# A nanobody against an NTF2-family protein, one design at a time

The target is a nuclear transport factor 2 (NTF2) family protein from Cyanophyceae, possibly one domain of a longer chain. The binder is a nanobody, a single antibody domain that usually grips its target with three loops, CDR1 to CDR3. Everything here is computed, not measured: the structures are models, and the outcomes are in silico predictions of binding that rest on a model's judgement of the interface.

Target sequence: MSTPFTQDEINTFVADWYKLLDVHAPLESYKPLIADNFVLTVPEFTVEGWEGFKGWYERAIGLFFDEVHEVKSAEIVGTEGDITQVKVVVRWEASRWIPPAATSDRIIMDAYQTWHLTRSAAGTPAFVKYIVDKAEYAEGSATL

Starting binder sequence: EVQLVESGGGLVQAGGSLRLSCVASGITSLSFGSAWYRQPPGNERDWVATITRSSTYYADSVKGRFTVSRDNAKNTLYLQMNSLEPEDTATYYCWDVWFQIWGQGTLVTVSS

Predicted starting complex, target first:
């Protein structure tokens, strides 16, 4: 029987997740975090499964650099079956360079996200859904 | 799955104009930027113009003559080419920043 995630477990996972993103961690670090039925949704598109995550990640780290994620909040908002639902607000900063521009752009935004997490066989969190619901850009930010 | 298809190329006399189109399919939203490149016969692929949500950029050789634009509702990238010169003869390719894919190219031939 699966035990619901505690808020402390979620807080730890959120910090660990964004640390991996910020350091552009190798793909192997993510494999245990992505469930077989994974769906990633951003306003622009949706990708599915490990291959969807891999493609998204490889493109993201190729385009964005000097990334910083500052977690503003991460709150459990419900549990249904083995799924824990979390609302996350994170400040994301990143540089983006599109060749052959003379300079990079700086993106600064608050991302509002909905996460669906399940326990892996090892008892650790794994994503079933990773949804970016909206972005609110800081004044002067480049936009996606 | 995602495809870019260029069209609008052809033969034109120097001083003339052409409008190229690049239609994106497979995923229906434009991503983080798009670009035009060209490959003159026997040469390497050269950058022509880039468009993002906020800005446009041009190679020096085409500034003032070429205009890149985008119609998000149609998932279409355009290149308006005016005052064409024989040196503009090339196969023109569109390229997507996010998916890092190319179209098949459309040939533009500018006769003197």
């Amino acid at each position: 029987m699966s035990t619901p995630f505690t808020q402390d477990e979620i807080n730890t996972f959120v910090a660990d997740w964004y640390k991996l993103l910020d350091v552009h961690a190798p793909l192997e670090s993510y494999k245990p975090l992505i469930a077989d039925n994974f769906v990633l949704t951003v306003p622009e598109f949706t990708v599915e499964g490990w291959e969807g995550f891999k493609g998204w990640y490889e493109r993201a780290i190729g385009l964005f650099f000097d990334e910083v994620h500052e977690v503003k909040s991460a709150e459990i908002v419900g549990t249904e079956g083995d799924i824990t639902q979390v609302k996350v607000v994170v400040r994301w900063e990143a540089s983006r360079w599109i060749p052959p521009a003379a300079t990079s752009d700086r993106i600064i935004m608050d991302a509002y996200q909905t996460w669906h997490l399940t326990r892996s066989a090892a008892g650790t969190p794994a994503f079933v859904k990773y949804i970016v619901d909206k972005a609110e850009y800081a004044e002067g930010s480049a936009t996606l | 799955e995602v495809q870019l298809v260029e069209s609008g190329g052809g033969l034109v006399q120097a001083g003339g104009s052409l409008r190229l189109s690049c239609v994106a399919s497979g995923i229906t939203s434009l991503s983080f930027g798009s670009a035009w490149y060209r490959q003159p016969p026997g040469n390497e692929r050269d950058w022509v113009a880039t468009i993002t949500r906020s800005s446009t950029y041009y190679a020096d050789s085409v500034k003032g003559r070429f205009t890149v634009s985008r119609d998000n509702a149609k998932n279409t990238l355009y290149l308006q080419m005016n005052s064409l010169e024989p040196e503009d003869t090339a196969t023109y390719y569109c390229w997507d920043v996010w998916f890092q894919i190319w179209g098949q190219g459309t040939l533009v031939t500018v006769s003197s």

Residues are numbered sequentially along each chain, not by an antibody numbering scheme.

In the starting model, CDR3 supplies the broadest contact. Binder W98 lies among target residues F45, W56, R59, A60 and L63, a mostly greasy patch with one positive charge. Its neighbor V97 touches target L63 and I98, and binder F99 rests on target R59. CDR1 and CDR2 meet the end of the target chain: binder F32 sits against target L144, while the side chain of binder R53 hydrogen-bonds to the backbone of L144. Framework residue W47 leans on target P100. Each design below changes the running best, which at the outset is this starting binder.

1. The first design carries F99L, in CDR3. Its consequence for complex formation with the target is a predicted loss, so the starting binder remains the running best. Before the mutation, binder F99 packs against target R59. With leucine, the model finds no placement it trusts, so there are no new contacts to compare. A likely reason is that leucine lacks the flat aromatic ring that can sit well against an arginine.

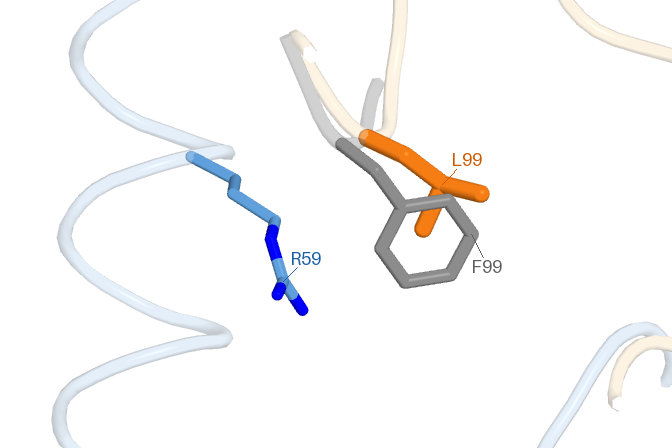
Close-up of F99L near target R59, with the old side chain in gray, the new one in orange and the target in blue. These views use one predicted model apiece and draw its polar contacts as dashes; the discussion ignores those that don't recur across predictions.

2. The next design carries F32Y, in CDR1. The way I see it, F32Y is a predicted gain for binding, and it becomes the running best. The old phenylalanine touches only target L144; the new tyrosine keeps that contact and also reaches target E44 and F45. Tyrosine is phenylalanine plus a hydroxyl, so it probably suits a spot where greasy and polar residues meet.

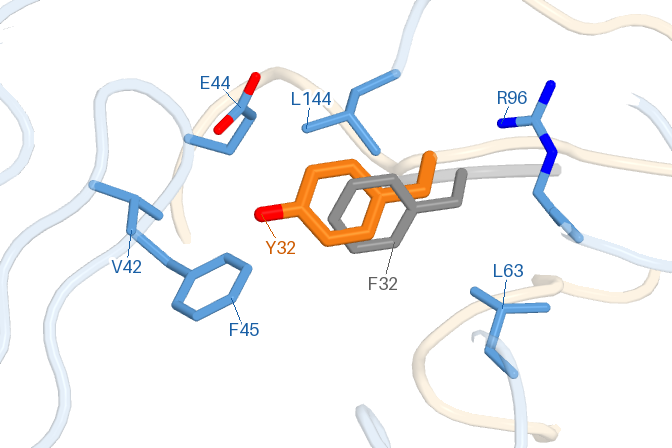
Close-up of F32Y among target residues V42, E44, F45, L63, R96 and L144.

3. This design carries W98F, in the middle of CDR3. If W98F is made here, the binder is predicted to bind the target far worse, and the running best stays as it was. Binder W98 starts out in contact with target F45, W56, R59, A60 and L63. With phenylalanine the model offers no dependable pose. The smaller ring may simply fill this broad patch less well.

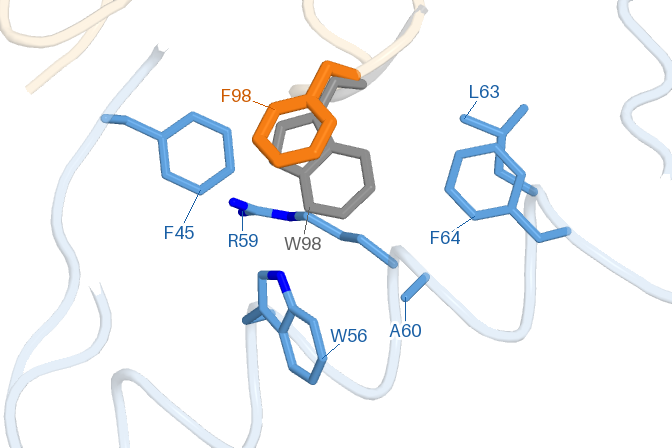
Close-up of W98F, laid onto the earlier design's pose, near target residues F45, W56, R59, A60, L63 and F64.

4. This design carries S54D/S55K, two neighbors in CDR2. When S54D/S55K is modeled, the complex with the target is stabilized, by prediction, and both mutations join F32Y in the running best. Serine 54 offers target T143 a hydrogen bond from its backbone only. Aspartate 54 uses its side chain instead, bonding to both the backbone and the side chain of T143. Position 55 goes from no steady contact to a salt bridge between binder K55 and target D105. Opposite charges plausibly help there, but the pair is tested together, so neither mutation can claim the gain alone.

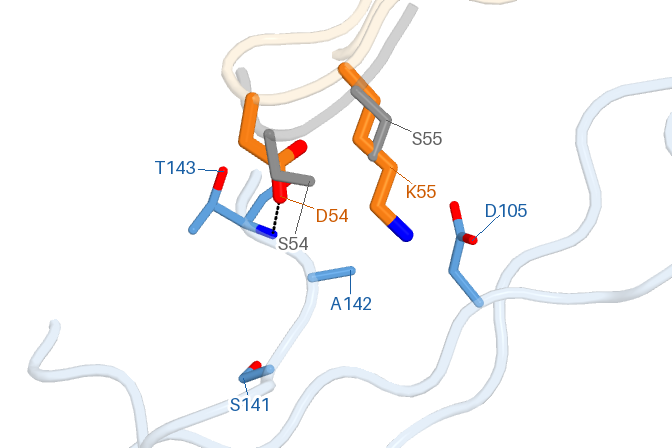
Close-up of S54D/S55K near target residues D105, S141, A142 and T143.

5. This design carries S29D/Y32R, both in CDR1. The consequence for complex formation with the target is a large predicted loss, and the running best is unchanged. Beforehand, binder S29 only grazes target E44, while binder Y32 hydrogen-bonds to E44 and packs on E44, F45 and L144. Afterwards the model commits to no pose. D29 would place a negative charge near the negative E44, which may hurt, but the pair cannot show how much each mutation contributes.

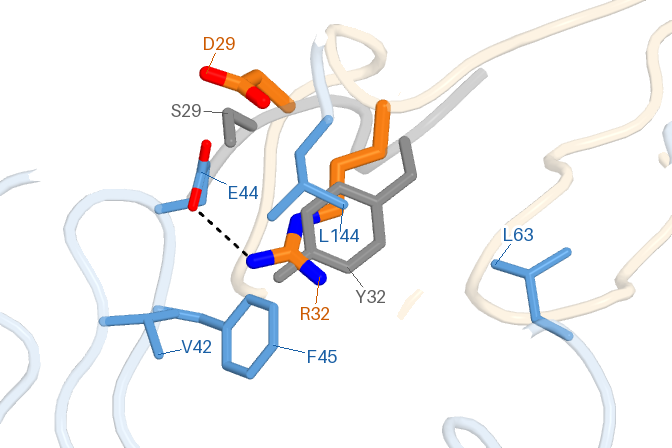
Close-up of S29D/Y32R near target residues V42, E44, F45, L63 and L144.

6. This design carries R53W/D54Y, in CDR2. The way I see it, R53W/D54Y is a large predicted loss for binding, and the running best stands. The mutations remove R53, which packs on target T143 and L144 and hydrogen-bonds to the L144 backbone, and D54, with its two hydrogen bonds to T143. No reliable pose replaces them. Two bulky aromatics probably cannot stand in for those polar bonds, though the blame cannot be divided between them.

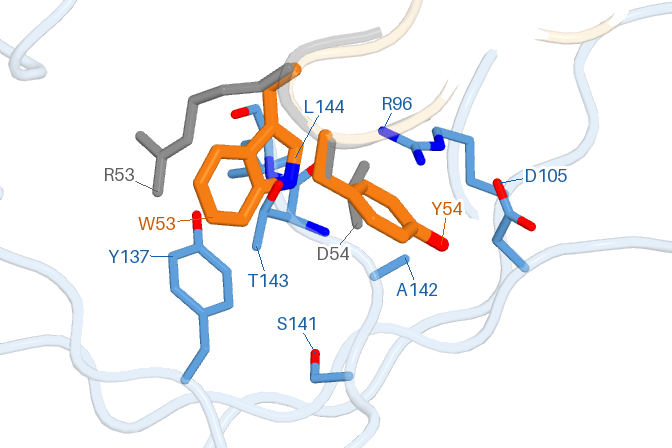
Close-up of R53W/D54Y, laid onto the earlier design's pose, near target residues R96, D105, Y137, S141, A142, T143 and L144.

7. This design carries S31T, in CDR1. If S31T is made, the binder is predicted to bind the target better, and the mutation joins the running best. Serine 31 has no steady contact; threonine 31 just brushes target E44 and F45. The larger change is nearby: binder T28 and S29 now form backbone-to-backbone hydrogen bonds with E44, while Y32 gives up its hydrogen bond to E44 and its contact with F45. Threonine's extra methyl may favor this arrangement of the loop, but that is only an inference.

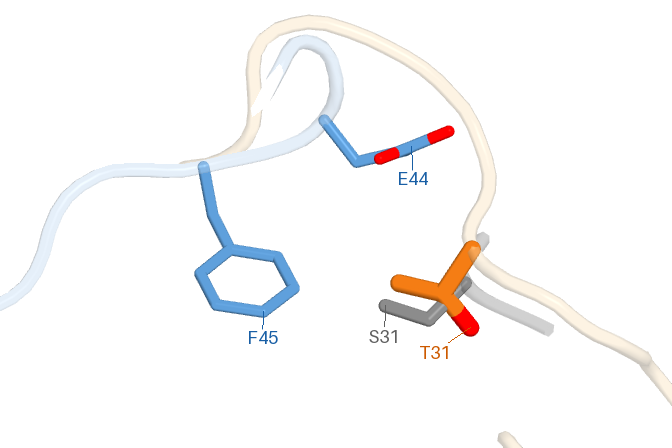
Close-up of S31T near target residues E44 and F45.

8. This design carries Y32E, in CDR1. When Y32E is modeled, the complex with the target is strongly destabilized, by prediction, and the running best is kept. Binder Y32 packs on target E44 and L144; glutamate 32 touches L63 and L144 instead. A negative charge is probably a poor match for greasy neighbors, with the like-charged E44 close by.

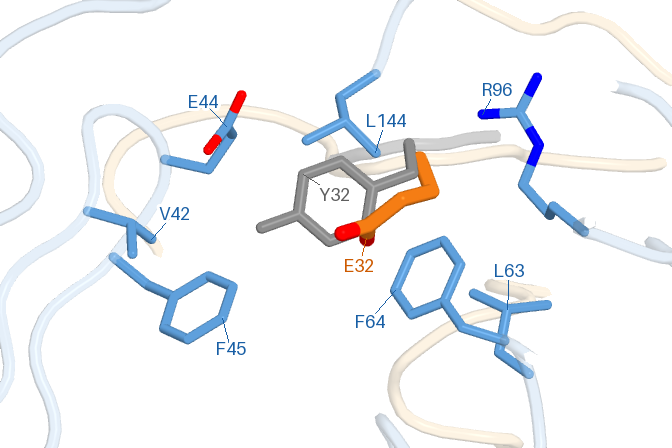
Close-up of Y32E near target residues V42, E44, F45, L63, F64, R96 and L144.

9. This design carries Y32F, returning position 32 to its starting residue. The consequence for complex formation with the target is a predicted loss, so tyrosine stays in the running best. Phenylalanine gives up the contact with target E44 and packs on L63, F64 and L144. More greasy contact does not rescue it, which suggests that the tyrosine hydroxyl matters, even though the running best shows no hydrogen bond from it.

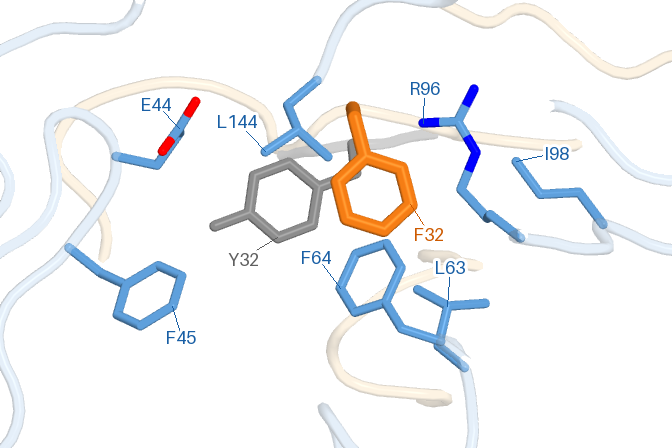
Close-up of Y32F near target residues E44, F45, L63, F64, R96, I98 and L144.

10. This design carries D54F/W98D, one mutation in CDR2 and one in CDR3. The way I see it, D54F/W98D is a large predicted loss for binding, and the running best does not move. D54 had been bonding to target T143 and packing on A142 and T143, while W98 covered F45, W56, R59, A60 and L63. The model gives no trustworthy new pose. The swap probably puts a charge where grease is wanted and grease where polarity is wanted, but the two effects are not separated.

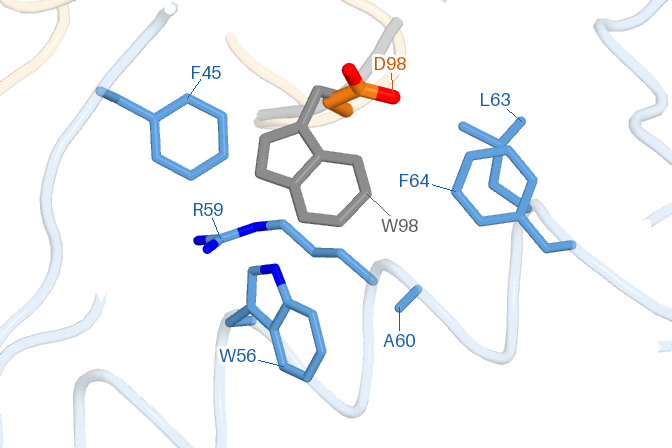
Close-up of W98D, from the design D54F/W98D, laid onto the earlier design's pose near target residues F45, W56, R59, A60, L63 and F64.

11. This design carries Y57E/W98F, in CDR2 and CDR3. If Y57E/W98F is made, the binder is predicted to bind the target better, and both mutations enter the running best. Phenylalanine 98 keeps the contacts with target F45, W56, R59 and A60, losing only L63. Glutamate 57 barely meets A101, where tyrosine had packed. Elsewhere, binder I27 gains F45 and Y32 gains F64. W98F alone fared far worse in an earlier background; the contacts do not reveal whether Y57E or the mutations added since make the difference.

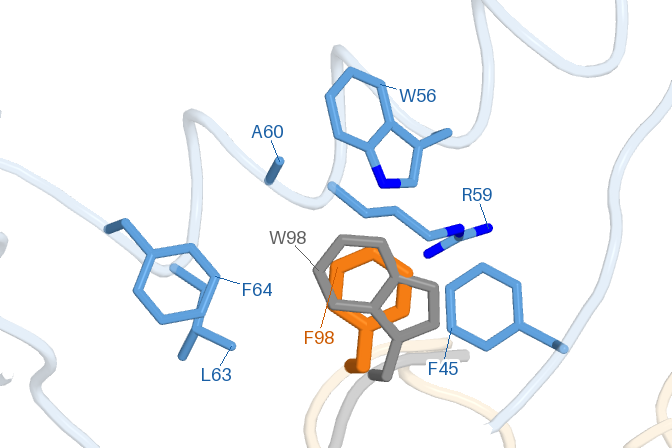
Close-up of W98F, from the design Y57E/W98F, near target residues F45, W56, R59, A60, L63 and F64.

12. This design carries D54Y, in CDR2. When D54Y is modeled, the complex with the target is strongly destabilized, by prediction, and D54 is retained. Tyrosine 54 packs on target D105, S141 and A142 but loses both hydrogen bonds to T143. The bonds from binder S29 to E44 and from R53 to the L144 backbone vanish too. Tyrosine's bulk probably disturbs this part of the interface.

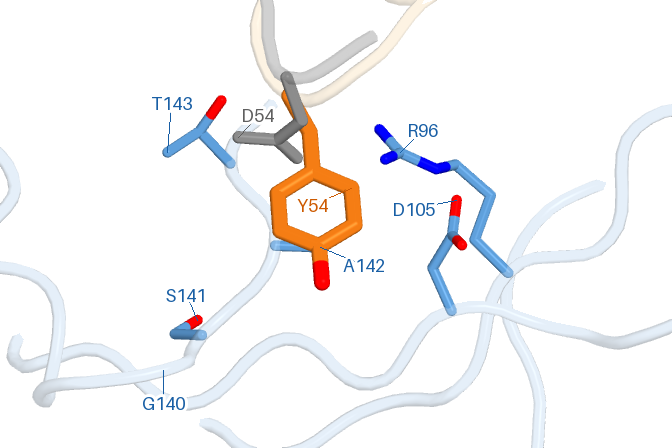
Close-up of D54Y near target residues R96, D105, G140, S141, A142 and T143.

13. This design carries F99W, in CDR3. The consequence for complex formation with the target is, by prediction, almost no difference, and the running best remains. Phenylalanine 99 packs on target F45 and R59; tryptophan 99 keeps both and adds W56. Meanwhile, Y32 regains its hydrogen bond to E44, but T28 and S29 lose theirs. The larger ring's extra contact may be offset by those losses.

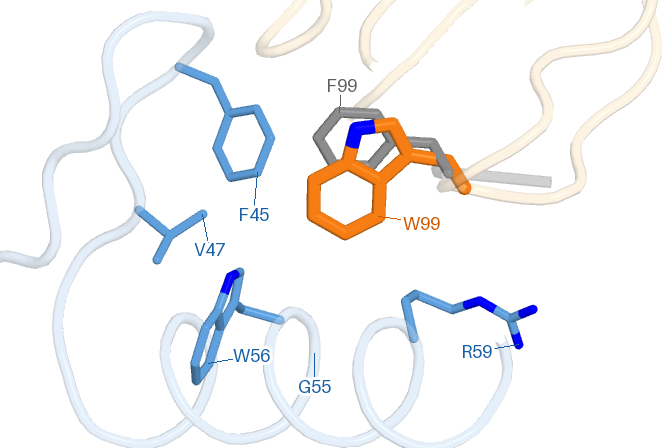
Close-up of F99W near target residues F45, V47, G55, W56 and R59.

14. This design carries L30H, in CDR1. The way I see it, L30H is a predicted loss for binding, and the running best is unchanged. Leucine 30 only grazes target E44, and histidine 30 makes no steady contact. Around it, Y32 gains a hydrogen bond to E44, while I27 loses F45 and T28 loses E44. These mixed changes do not clearly explain the result.

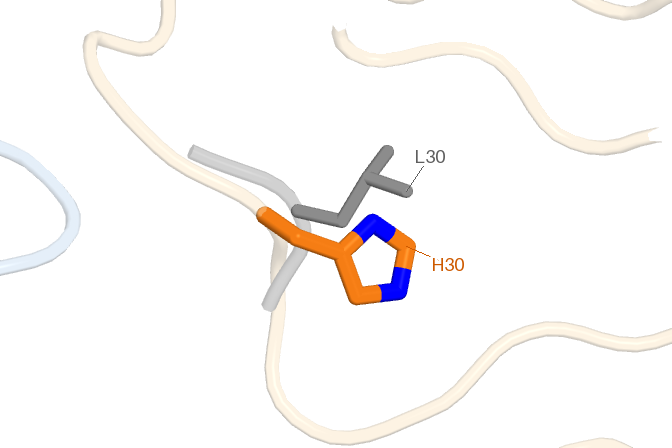
Close-up of L30H, with no target residue close enough to be drawn.

15. This design carries F99N, in CDR3. If F99N is made, the binder is predicted to bind the target about equally well, so the running best is not replaced. Asparagine 99 gives up target F45 but hydrogen-bonds to R59 while still packing on it. Again Y32 bonds to E44 as T28 and S29 let go. A polar bond to R59 may make up for the lost aromatic ring.

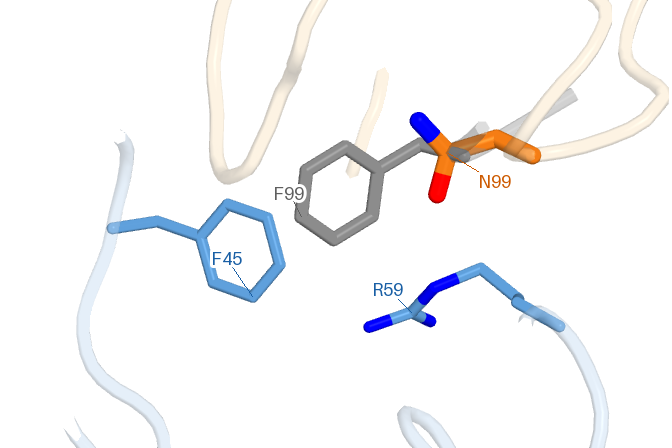
Close-up of F99N near target residues F45 and R59.

The overall best is therefore the design from paragraph 11, carrying F32Y, S54D, S55K, S31T, Y57E and W98F. It is predicted to bind far better than the starting binder, and its modeled interface is confident.

Best binder sequence: EVQLVESGGGLVQAGGSLRLSCVASGITSLTYGSAWYRQPPGNERDWVATITRDKTEYADSVKGRFTVSRDNAKNTLYLQMNSLEPEDTATYYCWDVFFQIWGQGTLVTVSS

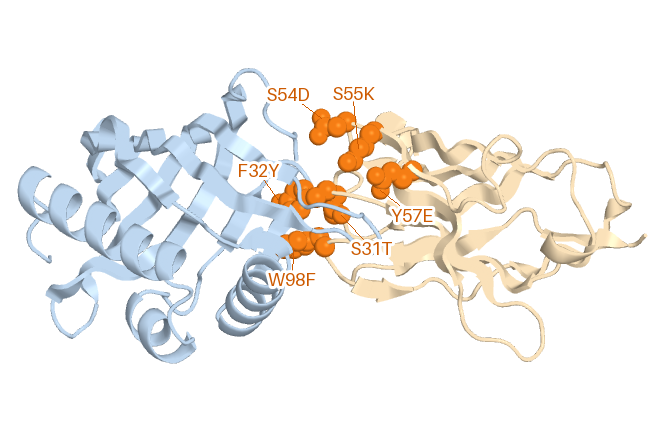
The whole modeled complex, target in pale blue and binder in pale orange, with the side chains that differ from the start shown as orange spheres.

What does this target want from a binder? The predictions favor an aromatic residue at position 98, against the target's F45, W56, R59 and A60. Phenylalanine works in the best design, though it failed in an earlier background, and aspartate failed only alongside D54F. Next door, V97 on target L63 and I98 is never varied, nor is W47 on P100. Position 99 is more forgiving: phenylalanine, tryptophan and asparagine are predicted to be nearly equal there, and all meet target R59, while leucine looked worse in the starting background.

Position 32 favors tyrosine, which touches both target E44 and greasy residues such as L144. Phenylalanine is predicted to be worse and glutamate much worse; arginine was tried only with S29D. At position 54, a small, negatively charged aspartate that can bond to target T143 is favored, and tyrosine is best avoided. Lysine at 55 suits target D105, although its share of the gain is untested. R53, which in the best design forms a salt bridge with E44 and bonds to the L144 backbone, looks worth keeping, though its only replacement came with D54Y. Threonine at 31 and leucine at 30 are also favored, while the value of glutamate at 57 remains tied to W98F. In short, the predictions favor aromatic rings over the greasy patch, charges matched to E44 and D105, and a compact hydrogen-bonding side chain at T143.